A minibinder for an Immunity protein 63 domain-containing protein

We start with a 69-residue minibinder that lays its first and third helices against the target, an Immunity protein 63 domain-containing protein from Bacteroidota.

The target sequence: MGFELIDYKNKGFQTSDIFMQLAIYYINEEFKKEQYIFTNKHSLEEYHKSVINGQMAGWFAFLWDLYIANASEEETMIQILQAVKTIIHHKENYISVNELQAIPTADGDFKIFYRKPFQTAELIRILDALIQMLQGTWNDTNYDMDINYRYSID

The starting binder: SHMRRRDLVKLIVEGLEKYGYGAFPEVWEEVVRVARDHGFSEDDIKELYEKFQDLYKIHYDEEKAKRGE

Structure prediction before any mutation:
């Protein structure tokens, strides 16, 4: 089934790597802004880019445990995620096919997959889970997050 | 007891962050041992090596240049 475990401090959820690839794109576009200070900024930004470009296909690992160094950086990441949620909410109900196809990625499979609009509410589910994991309020270790997308691979 | 592909990736990255990117041969040797002990195929191990080869070559060269090596 290609579901990948997304965890932080032994709590997490499972979803398809291609949905996380999309989430990581929006997260990294905000993360890379210079106002956000992290001890491991360059390494995490470069790892996100490798995921976005499909280089880690079949071998995706969520690495925030390795790169988020302390509680201040957890709060900074929460601010980033909340900024991304605001951006996504402004798109109303859907991320358009044109926007999905314009995402700068070297991953041809991404472009083949994203040929219908993506419901913004489904991306918000991922962002909210990540926020709760950083806050310590996410209680599951491996919740199956079944993202509702019409072109999902059976 | 069940080890996933993501666990091997984490082991590699943890090792490189702890010992430096110049330690890739030693980190890789240990990850191969762990992968075999947990039933990963030689094809899995080859695929994993290829995923990291290009990624860590750039980081390795950058670290050596900084040290004047």
């Amino acid at each position: 089934m290609g579901f990948e475990l997304i965890d932080y401090k032994n709590k997490g959820f499972q979803t398809s790597d291609i949905f996380m690839q999309l989430a990581i794109y929006y997260i990294n576009e905000e993360f890379k802004k210079e106002q956000y200070i992290f001890t491991n900024k360059h390494s995490l930004e470069e790892y996100h880019k490798s995921v976005i470009n499909g280089q880690m296909a079949g071998w995706f690992a969520f690495l925030w445990d390795l790169y988020i160094a302390n509680a201040s950086e957890e709060e900074t990441m929460i601010q980033i995620l909340q900024a991304v949620k605001t951006i996504i909410h402004h798109k109303e109900n859907y991320i358009s096919v044109n926007e999905l196809q314009a995402i700068p990625t070297a991953d041809g499979d991404f472009k083949i997959f994203y040929r219908k609009p993506f419901q913004t509410a489904e991306l918000i589910r991922i962002l909210d889970a990540l926020i709760q994991m950083l806050q310590g309020t996410w209680n599951d270790t491996n919740y199956d997050m079944d993202i509702n997308y019409r072109y999902s691979i059976d | 007891s069940h080890m996933r592909r993501r666990d091997l990736v984490k082991l590699i990255v943890e090792g490189l962050e702890k010992y430096g990117y110049g330690a890739f041969p030693e980190v890789w040797e240990e990850v191969v041992r762990v992968a075999r002990d947990h039933g990963f195929s030689e094809d899995d191990i080859k695929e994993l090596y290829e995923k990291f080869q290009d990624l860590y070559k750039i980081h390795y060269d950058e670290e050596k240049a900084k040290r004047g090596e």

Both helices gather around target W59, an exposed loop tryptophan. Helix 1 also pairs positive charges with target D7 and runs past the target's hydrophobic L63, L66 and Y67. All structures and binding changes here come from computer modelling rather than measurement. Each step mutates the best design so far, our parent sequence.

We begin with E to M at position 17, and predicted binding is improved. This helix 1 glutamate touches and hydrogen bonds to target Y67, whereas methionine rests against target L66, probably suiting the oily patch better than a charge does. Binder I58 also reaches target S43 and E46, although contacts with target M56 and A57 are lost. M17 joins the parent sequence.

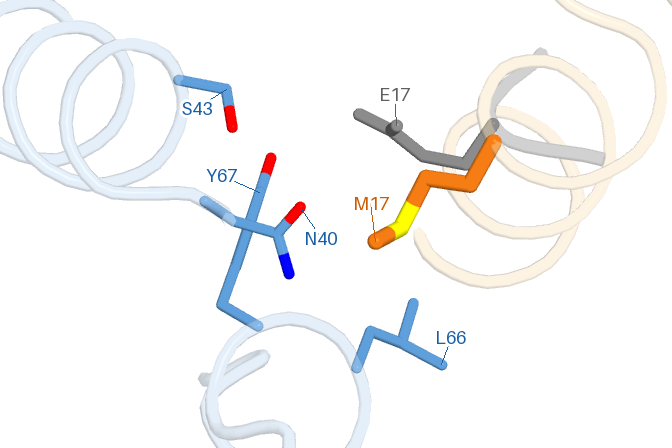
E (gray) to M (orange) at position 17, with target N40, S43, L66 and Y67 in blue. Each close-up shows one of several predicted models, with close polar atoms joined by dashes; only those that persist from model to model count as bonds in the text.

Next comes L to G at position 48, which is expected to hurt. Leucine leans from helix 3 onto target W59, but glycine scarcely reaches it, and binder D44 loses the ring too. Glycine probably leaves a gap and may loosen the helix. We keep leucine.

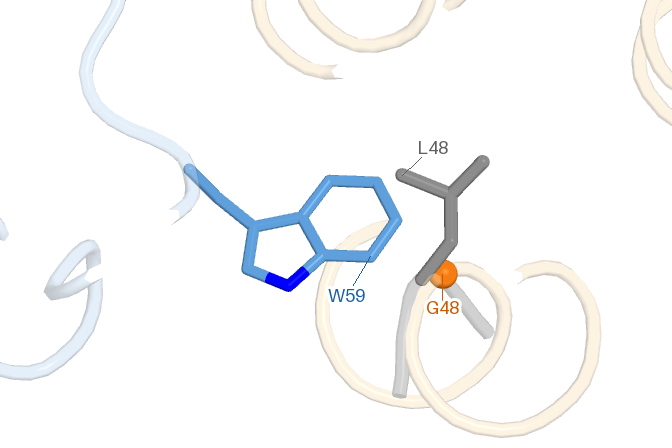
L to G at position 48, beside target W59.

D to E at position 44 is predicted to be tolerated, with no real gain. Either acid lies against target W59, so the extra methylene seems to matter little. Aspartate stays.

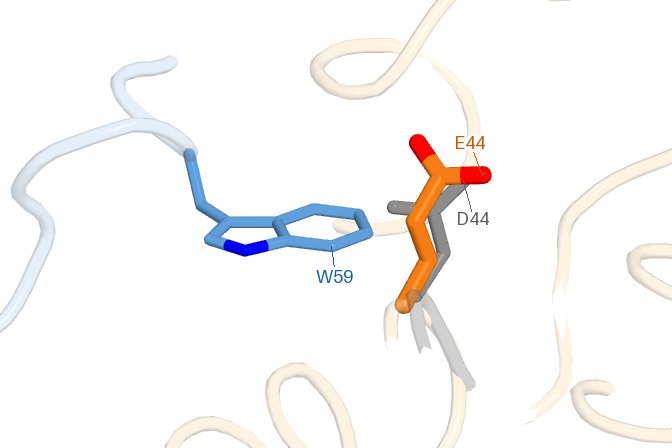
D to E at position 44, beside target W59.

Now we combine R to L at position 5, R to W at position 6 and E to F at position 14. Predicted binding is greatly reduced. In the parent sequence, these helix 1 residues supply a hydrogen bond to the target's G58 backbone, a salt bridge to its D7 and contact with its L66. Losing the polar links may matter, but the variant cannot be placed reliably, and we discard it.

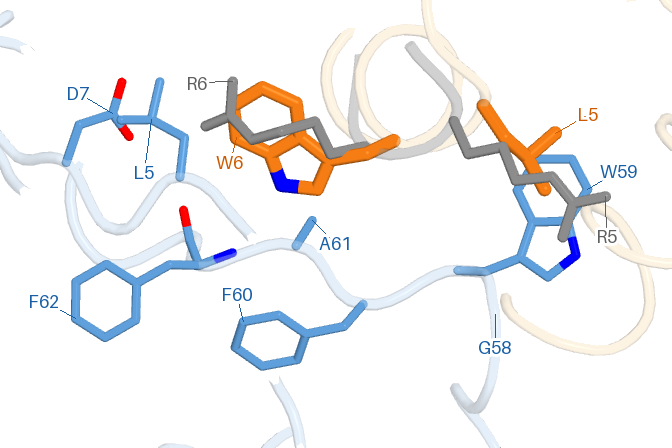
R to L at position 5 and R to W at position 6, overlaid on the earlier pose near target D7, G58 and W59.

R to F at position 5, L to I at position 48 and I to Q at position 58 give a far poorer predicted binder. The original residues touch target G58 and W59 at one site, S43 and E46 at another. Both sites may suffer, though the new arrangement is too uncertain to tell. None is kept.

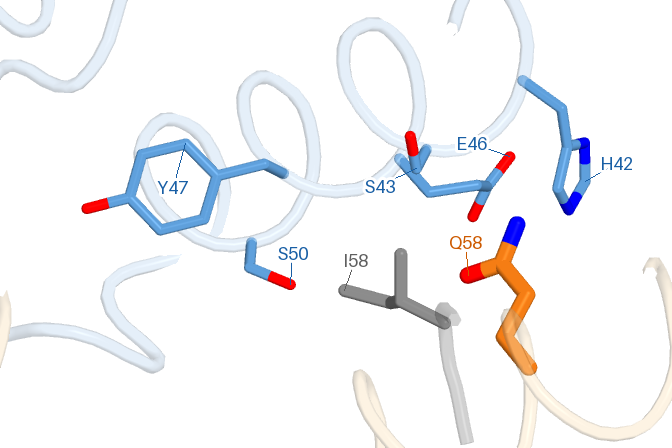
I to Q at position 58, superimposed on the earlier pose near target S43, E46 and Y47.

With H to Q at position 59, predicted binding is reduced. The binder's histidine lies against target Y67 and hydrogen bonds to it, while glutamine only grazes target S43 and E46. Binder I58 and E62 lose contacts too, suggesting that the ring helps seat helix 3. Histidine remains.

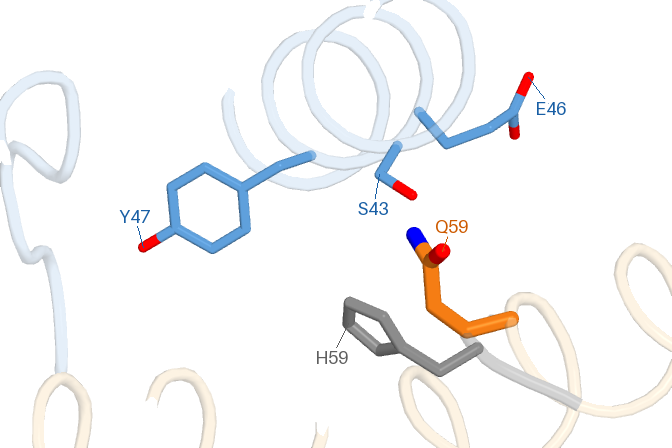
H to Q at position 59 near target S43, E46 and Y47, with the old binder overlaid on the new pose.

A to I at position 65 is predicted to be advantageous. Alanine has no lasting partner, but isoleucine reaches target H42, presumably covering part of its ring with added hydrocarbon. We carry I65 forward.

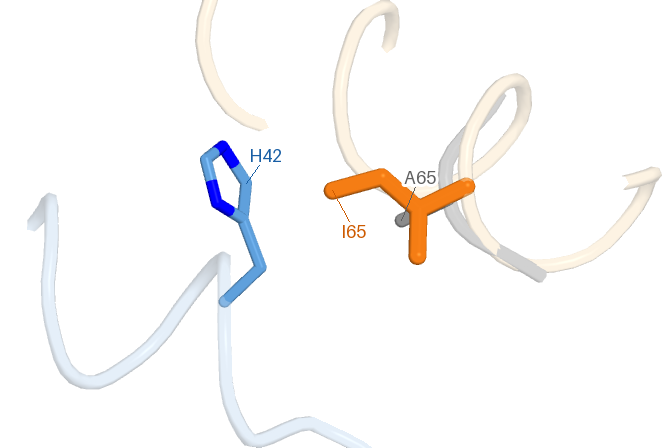
A to I at position 65, beside target H42.

This step joins V to M at position 13, I to Y at position 58 and K to S at position 66, and is expected to hurt badly. Methionine retains target L63 but lets go of L66 and Y67. Tyrosine gives up target S43 and E46, and serine loses both target T39 and a hydrogen bond to N40. Any of these losses could contribute, and the parent sequence stands.

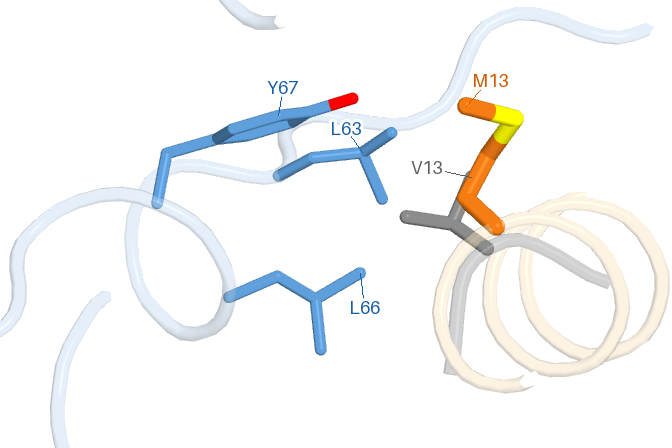
V to M at position 13, with target L63, L66 and Y67.

K to Y at position 51 makes a poorer predicted binder. Both side chains touch target M56 and W59, but tyrosine lacks lysine's hydrogen bond to the target's Q55 backbone, and binder V9 loses target M56. That apparently outweighs new contacts from binder L8 and F40 to the tryptophan. Lysine stays.

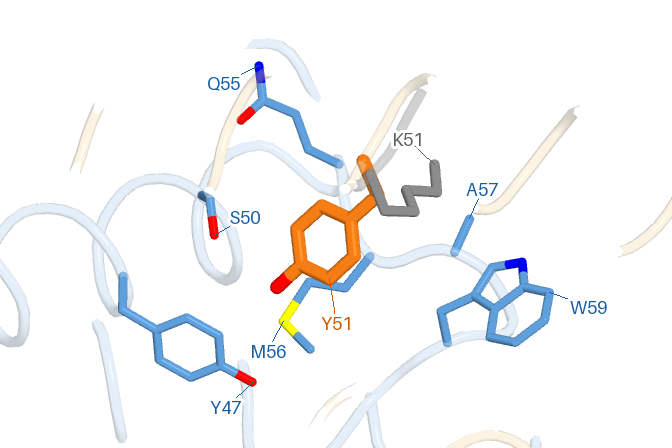
K to Y at position 51, near target Q55, M56 and W59.

I to L at position 58 is predicted to be damaging. Isoleucine meets target S43 and E46, while leucine meets E46 and Y47. The two are the same size, so branching probably decides the fit. We retain isoleucine.

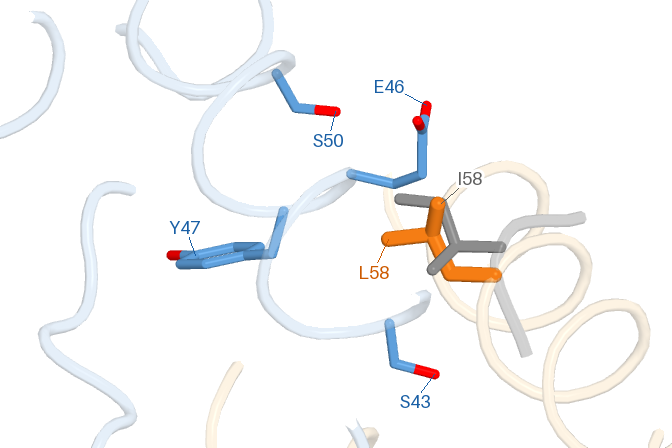
I to L at position 58, with target S43, E46, Y47 and S50.

Take R to P at position 5, L to A at position 48 and I to V at position 65. This is expected to be a much weaker binder, and we drop it. No dependable placement emerges, but proline could disturb helix 1, and the smaller side chains could cover less of target W59 and H42.

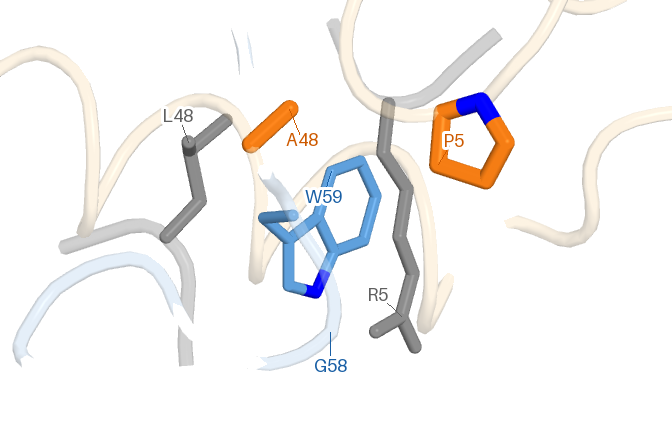
R to P at position 5 and L to A at position 48, near target G58 and W59.

After D to I at position 61, predicted binding is reduced. Aspartate only brushes target H42 and isoleucine finds no steady partner, so local contacts explain little. The cost may be indirect: despite new polar links elsewhere, binder L55, I58 and H59 each lose an interaction. Aspartate remains.

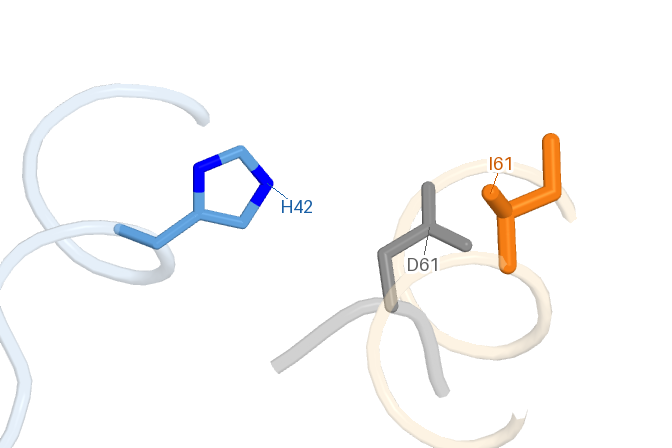
D to I at position 61, beside target H42.

Together, R to M at position 6, L to V at position 48 and E to K at position 62 are predicted to be severely damaging. Methionine cannot form arginine's salt bridge to target D7, valine has less reach toward target W59, and lysine cannot accept glutamate's hydrogen bonds from the target's H42 and S43 backbone. Without a trustworthy structure, these reasons remain guesses. We keep none of the mutations.

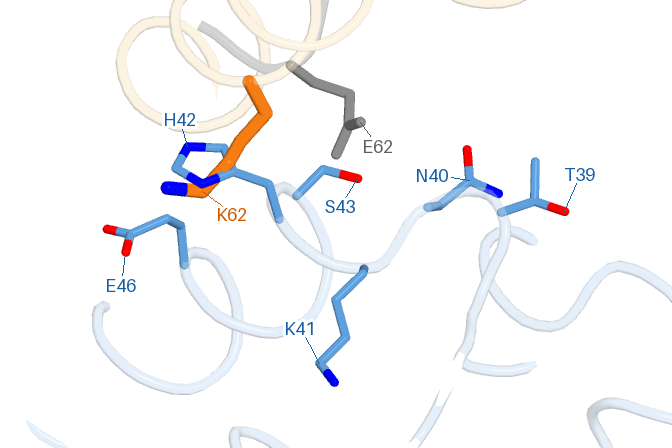
E to K at position 62, overlaid on the earlier pose near target N40, H42 and S43.

I to S at position 58 is expected to hurt. Small, polar serine loses isoleucine's hold on target S43 and E46, while binder L55 and H59 disengage from target Y47 and Y67. Isoleucine seems to support its neighbours, and it stays.

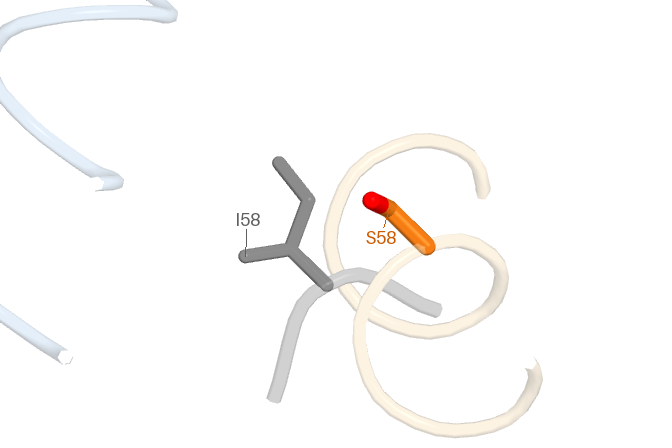
I to S at position 58, with the old binder superimposed on the new pose.

V to L at position 9 leaves predicted binding essentially unchanged. Leucine keeps valine's contacts with target M56, W59 and A61 and adds Y47. There appears to be room for it but no reward, so we stay with valine.

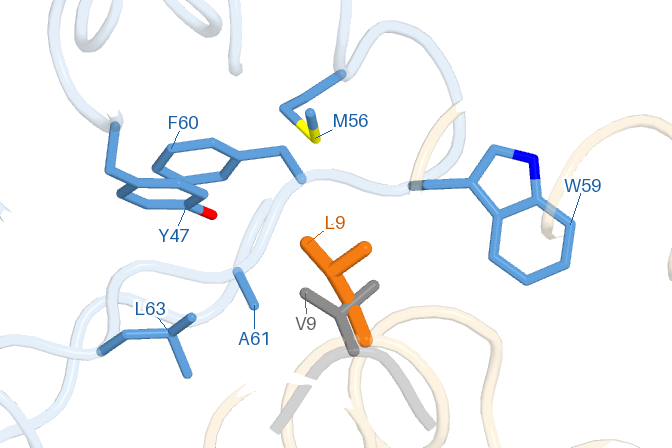
V to L at position 9, among target Y47, M56, W59 and A61.

K to H at position 51 is predicted to be about neutral. Histidine preserves the contacts with target M56 and W59 and, unlike tyrosine, the hydrogen bond to the target's Q55 backbone, which may explain the difference. The parent sequence keeps lysine.

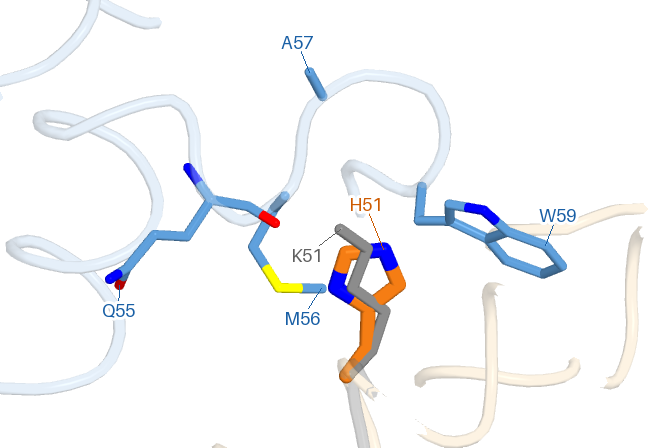
K to H at position 51, with target Q55, M56, A57 and W59.

Now consider R to Q at position 6, Y to T at position 21 and D to I at position 54. The result is a better predicted binder. Glutamine trades the salt bridge with target D7 for a hydrogen bond to the target's L5 backbone. Isoleucine settles against target Q55, which aspartate hardly reaches, and loop position 21 has no steady contact either way. We cannot apportion the credit, and all three go forward.

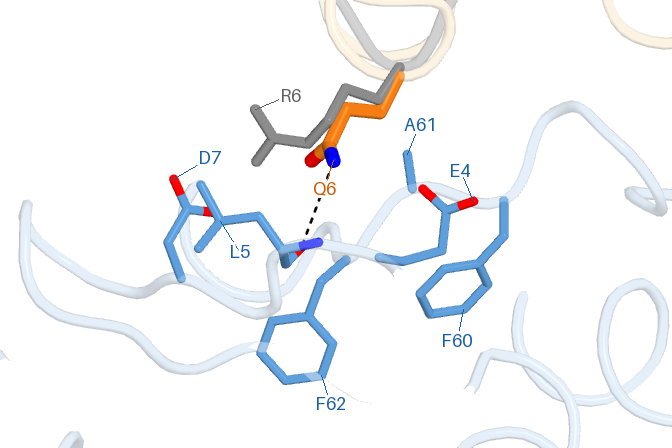
R to Q at position 6, near target L5, D7 and A61.

With R to N at position 5, E to D at position 62 and I to K at position 65, predicted binding is about the same. Asparagine preserves arginine's contacts with target G58 and W59. Aspartate still touches target H42 and hydrogen bonds to S43, but loses the backbone bonds, and lysine only skims H42. Binder K66 switches its hydrogen bond from target N40 to the T39 backbone. The contacts do not show why the losses cost so little. The parent sequence stands.

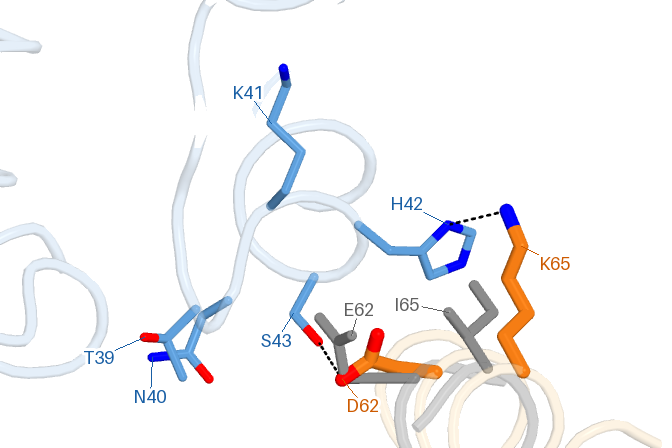
E to D at position 62 and I to K at position 65, near target N40, H42 and S43.

The best design of the series carries Q6, M17, T21, I54 and I65, and is expected to be a far stronger binder than the start.

Its sequence: SHMRRQDLVKLIVEGLMKYGTGAFPEVWEEVVRVARDHGFSEDDIKELYEKFQILYKIHYDEEKIKRGE

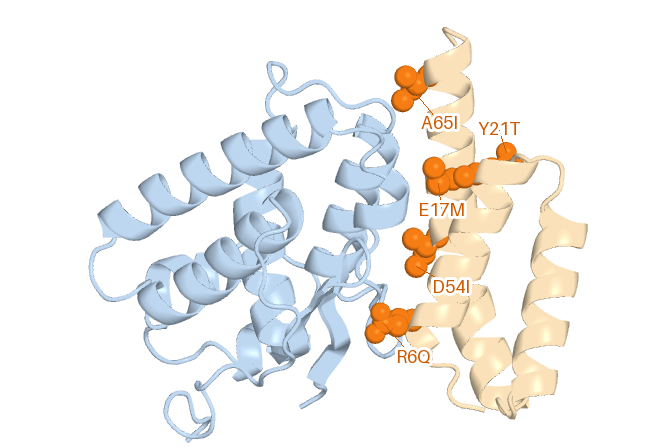
The final complex, with the target pale blue, the binder pale orange and side chains that differ from the start as orange spheres.

So what does this target want? The predictions favor enclosing its W59 with binder L48 and an aliphatic residue at position 9, and meeting its L66 and Y67 with hydrophobic V13 and M17 plus the hydrogen-bonding ring of H59. Along helix 3, they favor isoleucine at 58, aspartate over isoleucine at 61 and isoleucine over alanine at 65. Isoleucine at 54 has support only in combination.

The favored designs also hydrogen bond to the target from positions 5, 6 and 51, where lysine or histidine serves at 51, and place an acid at 62 beside target H42 and S43. The predictions advise against glycine at 48, tyrosine at 51, leucine or serine at 58 and glutamine at 59. Hydrophobic replacements at 5 and 6 and a positive charge at 62 also look risky, though we see them only alongside other mutations.